Mutating a helical minibinder against a phage terminase small subunit

The target is the terminase small subunit of an unclassified Caudoviricetes phage, or possibly one domain of it. The site is a mostly helical surface where hydrophobic residues lie among charged side chains and neighbouring loops.

Target sequence: MNIFEAASRQKLRFATNKGNLTVEQLWDLPLTSSKGLSLNEIGMGIKHALRDTEIDSLVDTGTNPERVKMTLSLDIIKHIIAVKQAENADARKAADRKAEKEKLLGLLAEKQDAALKGLTEDQIKARLAELEG

Starting binder, 65 residues: DIAQKIYQKLIRVNFAIYFLQNMLQEAADDDGSNDPRVKRLRAIIKRYQKRAKKLAKKLEKLEAQ

Predicted complex (target, then binder):
Amino acid sequence: MNIFEAASRQKLRFATNKGNLTVEQLWDLPLTSSKGLSLNEIGMGIKHALRDTEIDSLVDTGTNPERVKMTLSLDIIKHIIAVKQAENADARKAADRKAEKEKLLGLLAEKQDAALKGLTEDQIKARLAELEG
Amino acid sequence: DIAQKIYQKLIRVNFAIYFLQNMLQEAADDDGSNDPRVKRLRAIIKRYQKRAKKLAKKLEKLEAQ
């Protein structure tokens, strides 16, 4: 089952200091924050809670329903983080390509100007005659 | 920055407490307040709350300098 379908069917909520957030509201959160609510901090809180409630047993004791819900919560957070990180990476690549293109266009303009400045008077007159004619 | 790292740890501990308190409430509703799992969750929450207090004190001292 898709984890978002599971979250929707369970009406999954994420406990925070600003209330219980829906999955849809998580998409509006930043990846990290220096002062508060972010995907990373919520996810780390869930991860810590899962770690400290783990039953240490060599015998398969089945699944605790509360832990299943918390595991689903963490999987949702991890997925949203991965998507947002991929979007940031794509945006950075696009910006880099644009910056390189602008630099290359500037270099081309410089070489074209240098070529024009290297022309003799006769070559300039000939070029102007071509444009008029 | 040391104050920033302590602040982030405090935020993460507080979120862990929020999730553990939800687990506690659900367990208490389902199994009653005397269930061994409920008692274990209370003990875990108490340890996290103590850690949050220590981190808050440390941050307060750094910001007072």
């Amino acid at each position: 089952m898709n984890i978002f379908e599971a979250a929707s069917r369970q009406k999954l909520r994420f406990a925070t200091n600003k209330g219980n957030l829906t999955v849809e509201q998580l998409w509006d959160l930043p990846l990290t924050s220096s002062k508060g609510l972010s995907l990373n901090e919520i996810g780390m809180g869930i991860k810590h809670a899962l770690r400290d409630t783990e039953i240490d047993s060599l015998v398969d004791t089945g699944t605790n329903p509360e832990r299943v819900k918390m595991t689903l919560s963490l999987d949702i957070i991890k997925h949203i983080i991965a998507v947002k990180q991929a979007e940031n990476a794509d945006a950075r690549k696009a910006a880099d390509r644009k910056a390189e293109k602008e630099k290359l266009l500037g270099l081309l303009a410089e070489k074209q100007d240098a070529a024009l400045k290297g022309l003799t008077e006769d070559q300039i007159k000939a070029r102007l005659a071509e444009l008029e004619g | 920055d040391i104050a920033q790292k302590i602040y982030q740890k405090l935020i993460r501990v507080n979120f862990a407490i929020y999730f553990l308190q939800n687990m506690l409430q659900e367990a208490a509703d389902d199994d009653g307040s005397n269930d061994p799992r409920v008692k274990r969750l209370r003990a875990i929450i108490k340890r996290y709350q103590k850690r949050a207090k220590k981190l808050a004190k440390k941050l307060e001292k750094l910001e007072a300098q």

Nothing here has been measured: all structures and effects on binding are computed predictions.

At the start, the binder's first helix lays F15 against target L37 and I42, A16 over G45, and F19 against I46 and M70. Its second helix pairs R37 with target E66 and Y48 with target H48 and D52. Each mutant is built on and compared with the reference, meaning the best design so far.

The first mutant, K9E, R12Y and M23I, scores above the starting design. On the first helix, Y12 gives up arginine's salt bridge to target E41 but still lies against E41 and M44, and adds a hydrogen bond to N40. I23 keeps target E66 while trading T53 and M70 for K69, and E9 just reaches H48. The credit cannot be divided, and all three carry forward.

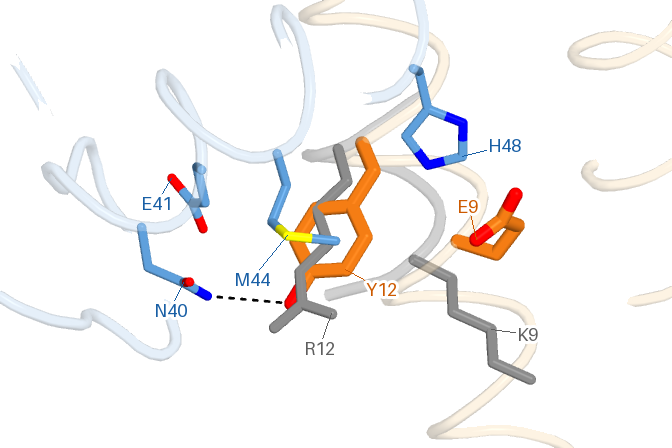
R12Y and K9E near target N40, E41, M44 and H48, with old side chains gray, new ones orange and target residues blue. Here and below, any dashes link polar atoms that lie close in one sampled model; a bond that most other predictions lack is treated as absent in the text.

Y12W with P36A is predicted to be advantageous. Tryptophan loses the hydrogen bond to target N40 but extends across G45 and H48 as well as E41 and M44. Binder position 36 has no lasting target contact either way, though replacing proline could steady the second helix. Either change may be responsible, and both join the reference.

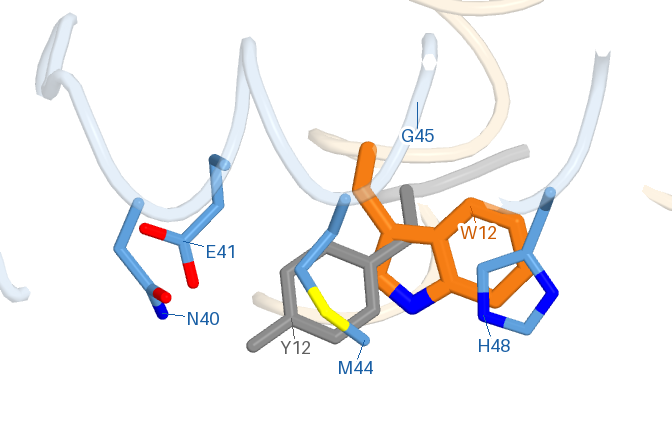
Y12W beside target N40, E41, M44, G45 and H48.

F15H with F19Y scores far below the reference. The original phenylalanines cover largely hydrophobic ground, including target L37, I42, I46 and M70. The mutant cannot be placed reliably, so the cost of burying more polar rings is only a plausible explanation.

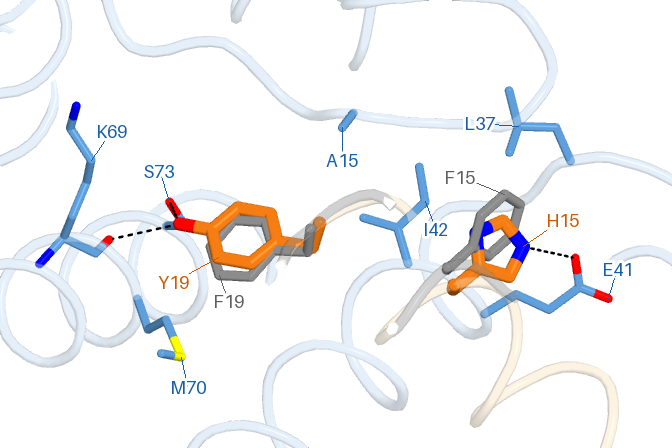
F15H and F19Y with target L37, E41, I42, M70 and S73.

W12L with I44G is predicted to be severely damaging, and no dependable complex emerges. Leucine offers less surface than tryptophan to the target stretch from E41 to H48. Glycine removes the side chain touching target T53 and may also loosen the binder's second helix.

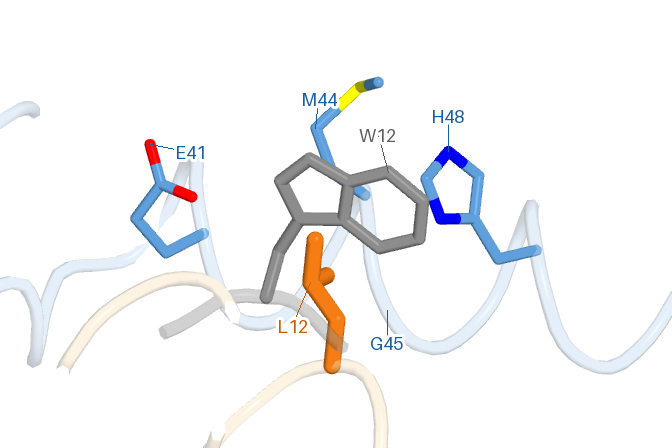
W12L facing target E41, M44, G45 and H48.

The single mutant L41Y is predicted to bind more tightly. From the second helix, leucine touches only target E66, whereas tyrosine also reaches T53 and M70. The longer aromatic side chain probably fills space that leucine leaves open, with a hydroxyl suited to the partly polar surroundings. This becomes the reference.

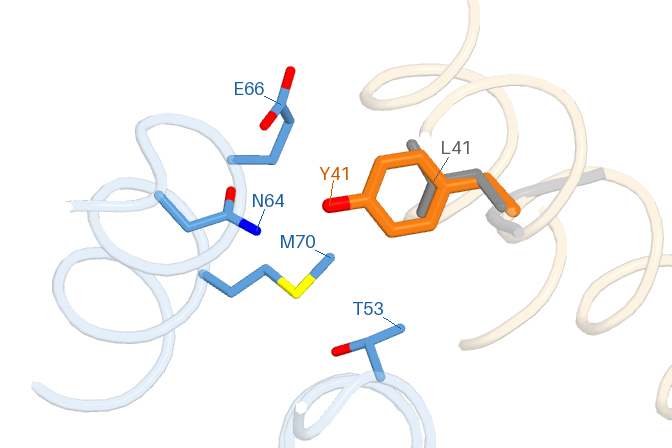
L41Y among target T53, N64, E66 and M70.

W12Y alone scores below the reference. Tyrosine recovers the hydrogen bond to target N40 but leaves G45, and binder Y7 and R40 lose backbone hydrogen bonds to target K35 and E54, respectively. New contacts, such as binder E9 bonding to H48, apparently do not make up for this, so W12 stays.

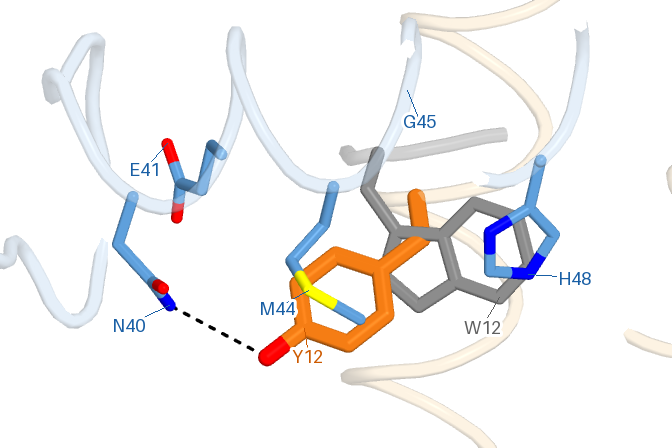
W12Y with target N40, E41, M44, G45 and H48.

Combining W12Y with Y41R is predicted to be highly damaging. R41 forms salt bridges with target D56 and E66 but gives up M70, while binder R37 loses its own bridge to E66. The drop exceeds that for W12Y alone, suggesting that a ring against M70 is worth more here than added charge pairing.

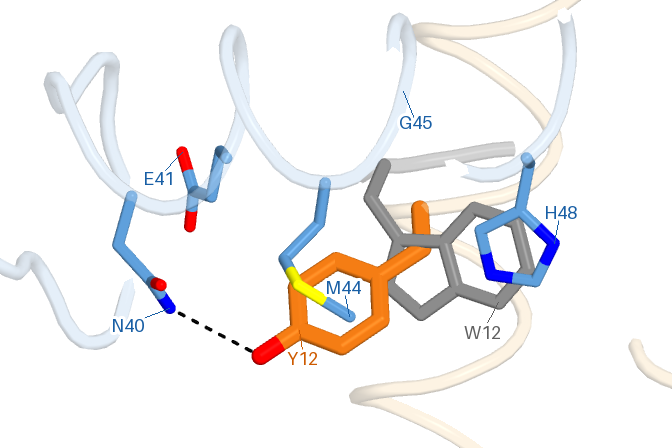
The W12Y mutation of this pair, near target N40, E41 and M44.

A27G is predicted to be tolerated, scoring about level with the reference. This binder loop position goes from resting on target E66 to grazing it, so the alanine methyl seems to contribute little. The reference keeps A27.

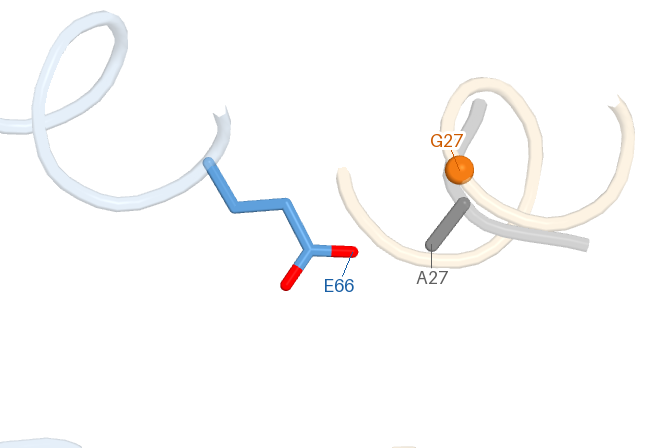
A27G next to target E66.

A16D, F19L and R37A together score far below the reference, with no trustworthy binding mode. Aspartate would put a charge where A16 meets target G45, leucine shrinks the side chain covering I46, A49, M70 and S73, and alanine cannot bridge to E66. Any of these could account for the loss.

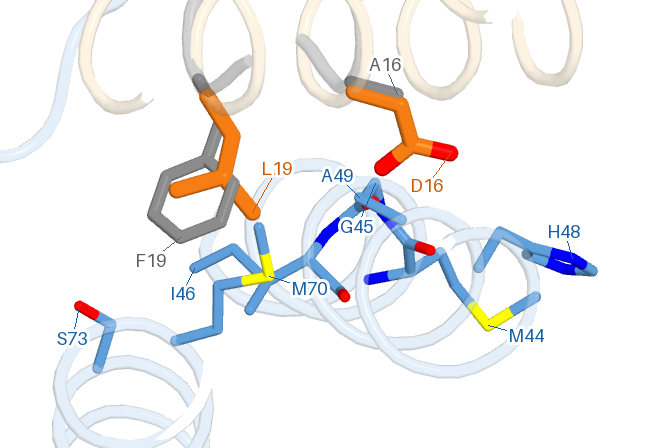
F19L and A16D, laid onto the earlier design's pose, with target G45, I46, A49 and M70.

The Q8K, R40Y and Y48S mutant is predicted to bind more weakly. Serine, probably too short, loses the hydrogen bonds from Y48 to target D52 and the H48 backbone. Y40 retains a backbone bond to target T53 but not E54, and K8 loses glutamine's faint contacts. The second helix seems less well anchored as a result.

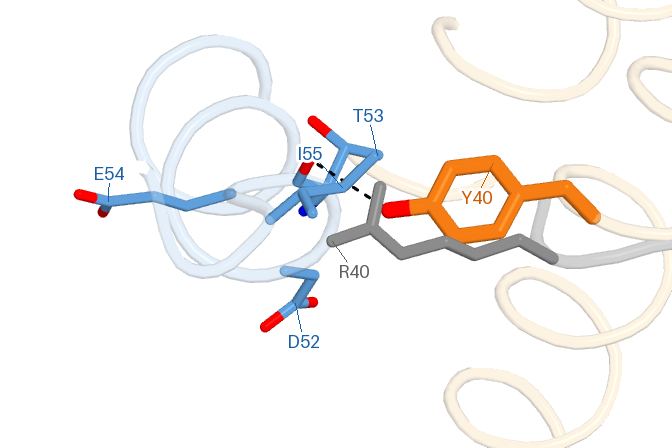
R40Y along target D52, T53, E54 and I55.

W12Y, N22G, A27I and G32K together score above the reference. Y12 regains target N40, binder E9 bonds to H48, and binder Y48 settles against H48 and D52. I27 rests on target E66 as alanine did, G22 only brushes A15, and K32 makes no steady contact. Since W12Y alone is unfavourable, the other mutations presumably compensate, though the contacts do not show how. All four carry forward.

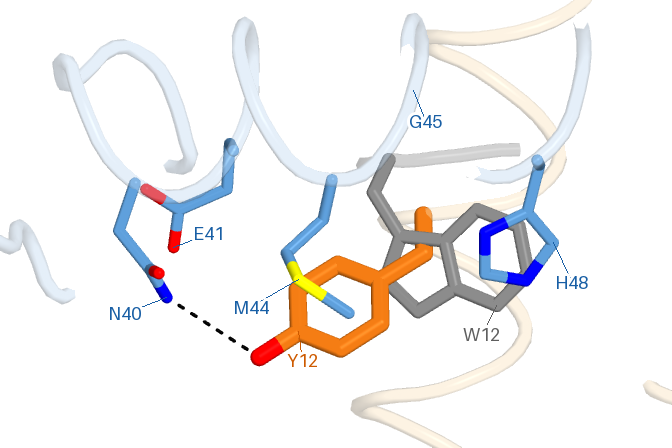
The W12Y mutation of this set, against target N40, E41, M44 and H48.

F15W by itself is predicted to bind far more weakly. Tryptophan keeps phenylalanine's contacts with target N17, L37, E41 and I42, and even adds T16 and a hydrogen bond to E41. Binder I23, however, loses target M70, and R40 loses the T53 backbone. The larger ring may be disturbing the fit farther along the interface.

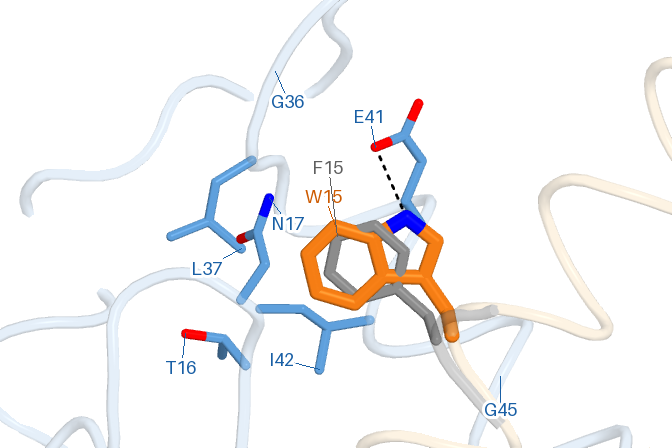
F15W amid target T16, N17, L37, E41 and I42.

Y12F, A16L, E26K and R37K score far below the reference and leave the binder's position uncertain. F12 lacks the hydroxyl that bonds to target N40, and L16 may crowd G45. K26 replaces the acidic partner of target K69 with a like charge. Their effects cannot be separated from that of shortening R37.

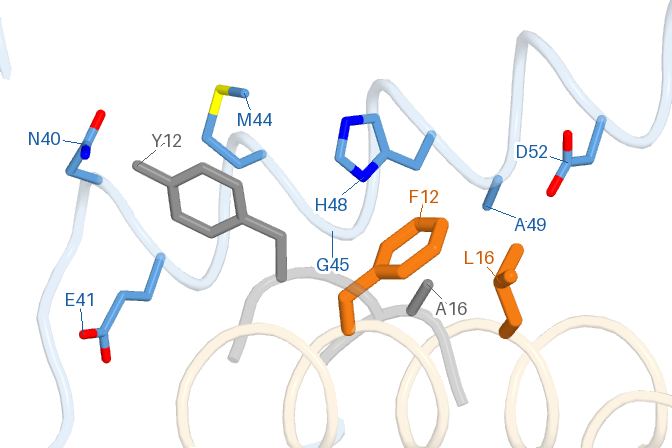
Y12F and A16L near target N40, M44, G45 and A49.

I23W with R37K is predicted to be very damaging. The contacts do not explain it, since W23 still meets target E66, K69 and M70, and K37 still bridges to E66. Tryptophan could be too bulky, or lysine's geometry less suitable than arginine's.

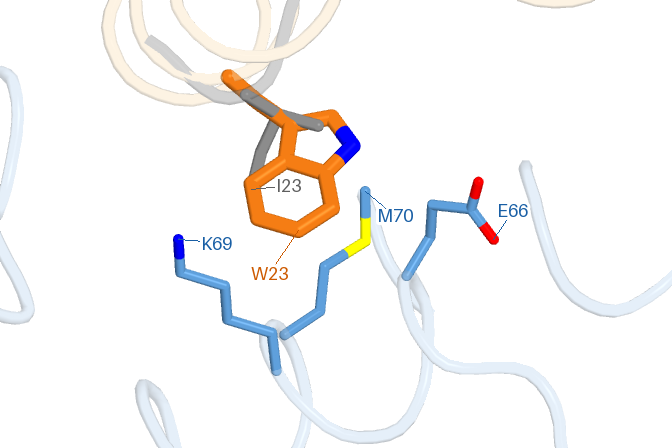
I23W against target E66, K69 and M70.

Much weaker binding is predicted for E9R, F15W, L20I and R40N, which yield no reliable arrangement. F15W is already costly alone. The rest alter the binder residues that bond to target H48, cover A49 and hold the T53 backbone, but their own costs are unknown.

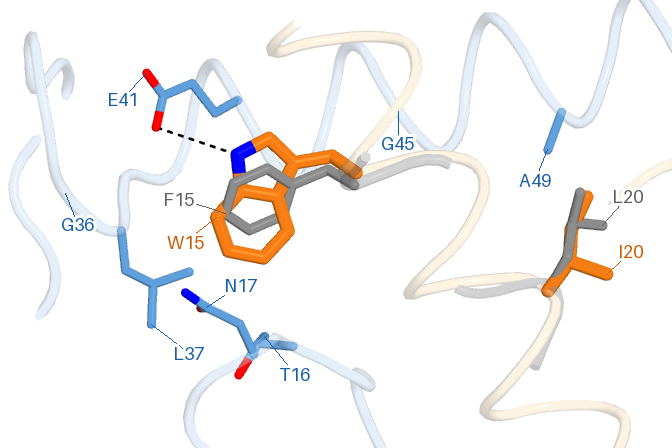
F15W and L20I with target N17, L37, E41, G45 and A49.

V13A, F19M, I23L and R47E score far below the reference. M19 keeps target I46 and M70 but no longer reaches A49 or S73, and binder Y41 also slips off M70. L23 retains isoleucine's partners, while binder positions 13 and 47 hardly engage the target. Loss of the F19 ring is therefore the leading suspect, though it is not isolated.

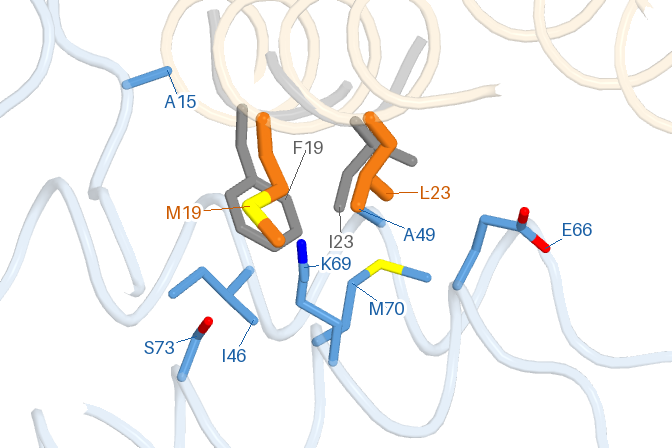
F19M and I23L beside target I46, A49, E66, K69, M70 and S73.

E9K, A16V, R40E and I44V are predicted to be strongly damaging. The binder adopts a different pose, with V16 over target A49 instead of G45 and the other mutated residues making no steady contact. Hydrogen bonds to target H48 and T53 disappear. Branched valine may not fit where alanine does, although the charge reversals could also drive the shift.

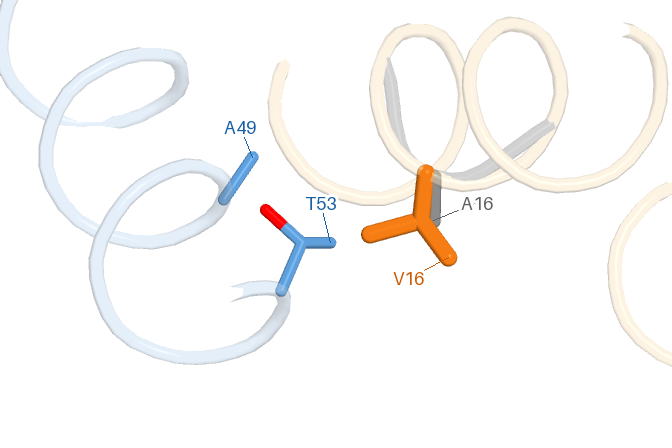
A16V near target A49 and T53, with the old binder laid onto the new pose.

With A16L, F19L and Y41I, the design scores far below the reference and has no convincing placement. It adds bulk opposite target G45 while removing aromatic rings that meet M70, which probably spoils the match in shape at both places.

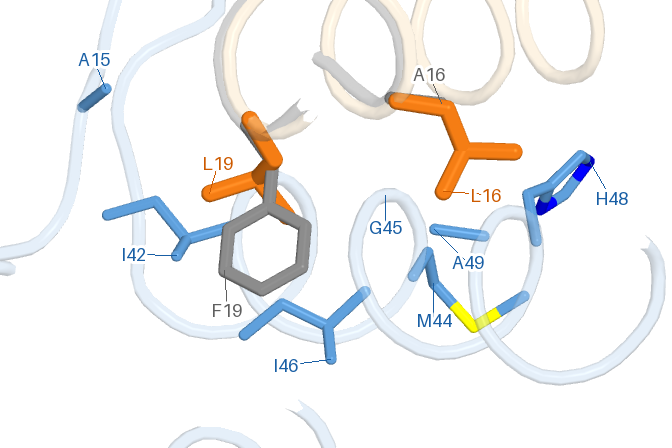
F19L and A16L, laid onto the earlier design's pose, near target I42, G45, I46 and A49.

F15T alone is predicted to bind much more weakly. Threonine touches target I42 and G45 but abandons N17, L37 and E41, and binder E9 and Y12 lose their hydrogen bonds. It seems too small to span the gap between the target's loops and helix.

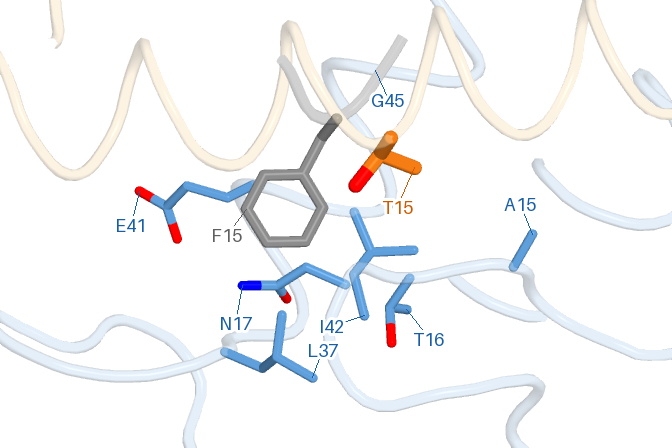
F15T with target N17, L37, E41, I42 and G45.

The best design overall is the reference produced by W12Y, N22G, A27I and G32K. It scores far above the starting binder and has a confidently predicted interface. Its net mutations are K9E, R12Y, N22G, M23I, A27I, G32K, P36A and L41Y.

Final sequence: DIAQKIYQELIYVNFAIYFLQGILQEIADDDKSNDARVKRYRAIIKRYQKRAKKLAKKLEKLEAQ

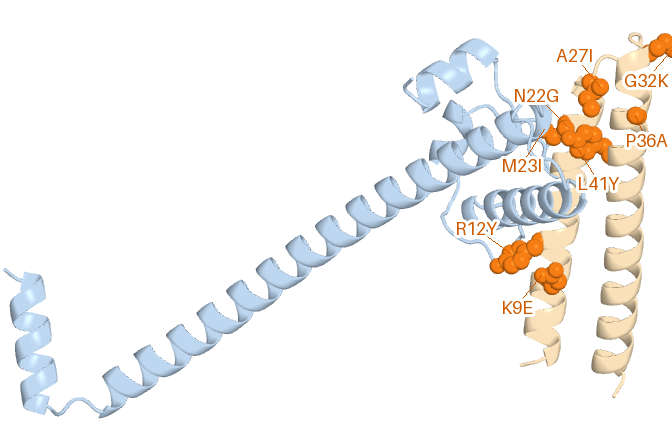
The final complex, with the target pale blue, the binder pale orange and side chains that differ from the start as orange spheres.

For this target, the predictions favor a first helix with a closely fitted hydrophobic face. Binder position 15 wants phenylalanine against target L37 and I42, as both tryptophan and threonine do far worse on their own. Alanine at 16 over target G45 and phenylalanine at 19 against I46 and M70 also look preferred, although that evidence comes from combined mutations. Position 12 suits an aromatic ring along target E41, M44 and H48: tryptophan wins the direct comparison, while tyrosine serves in the best design. On the second helix, tyrosine at 41, reaching target M70, is the clearest single gain.

Around that core, the best design places I23 against target E66, K69 and M70 and keeps polar links from binder E9 to H48, E26 to K69, R37 to E66, R40 to the T53 backbone and Y48 to D52. The predictions argue against resizing the central phenylalanines or making them polar, adding bulk or charge at position 16, and exchanging the ring at 41 for salt bridges.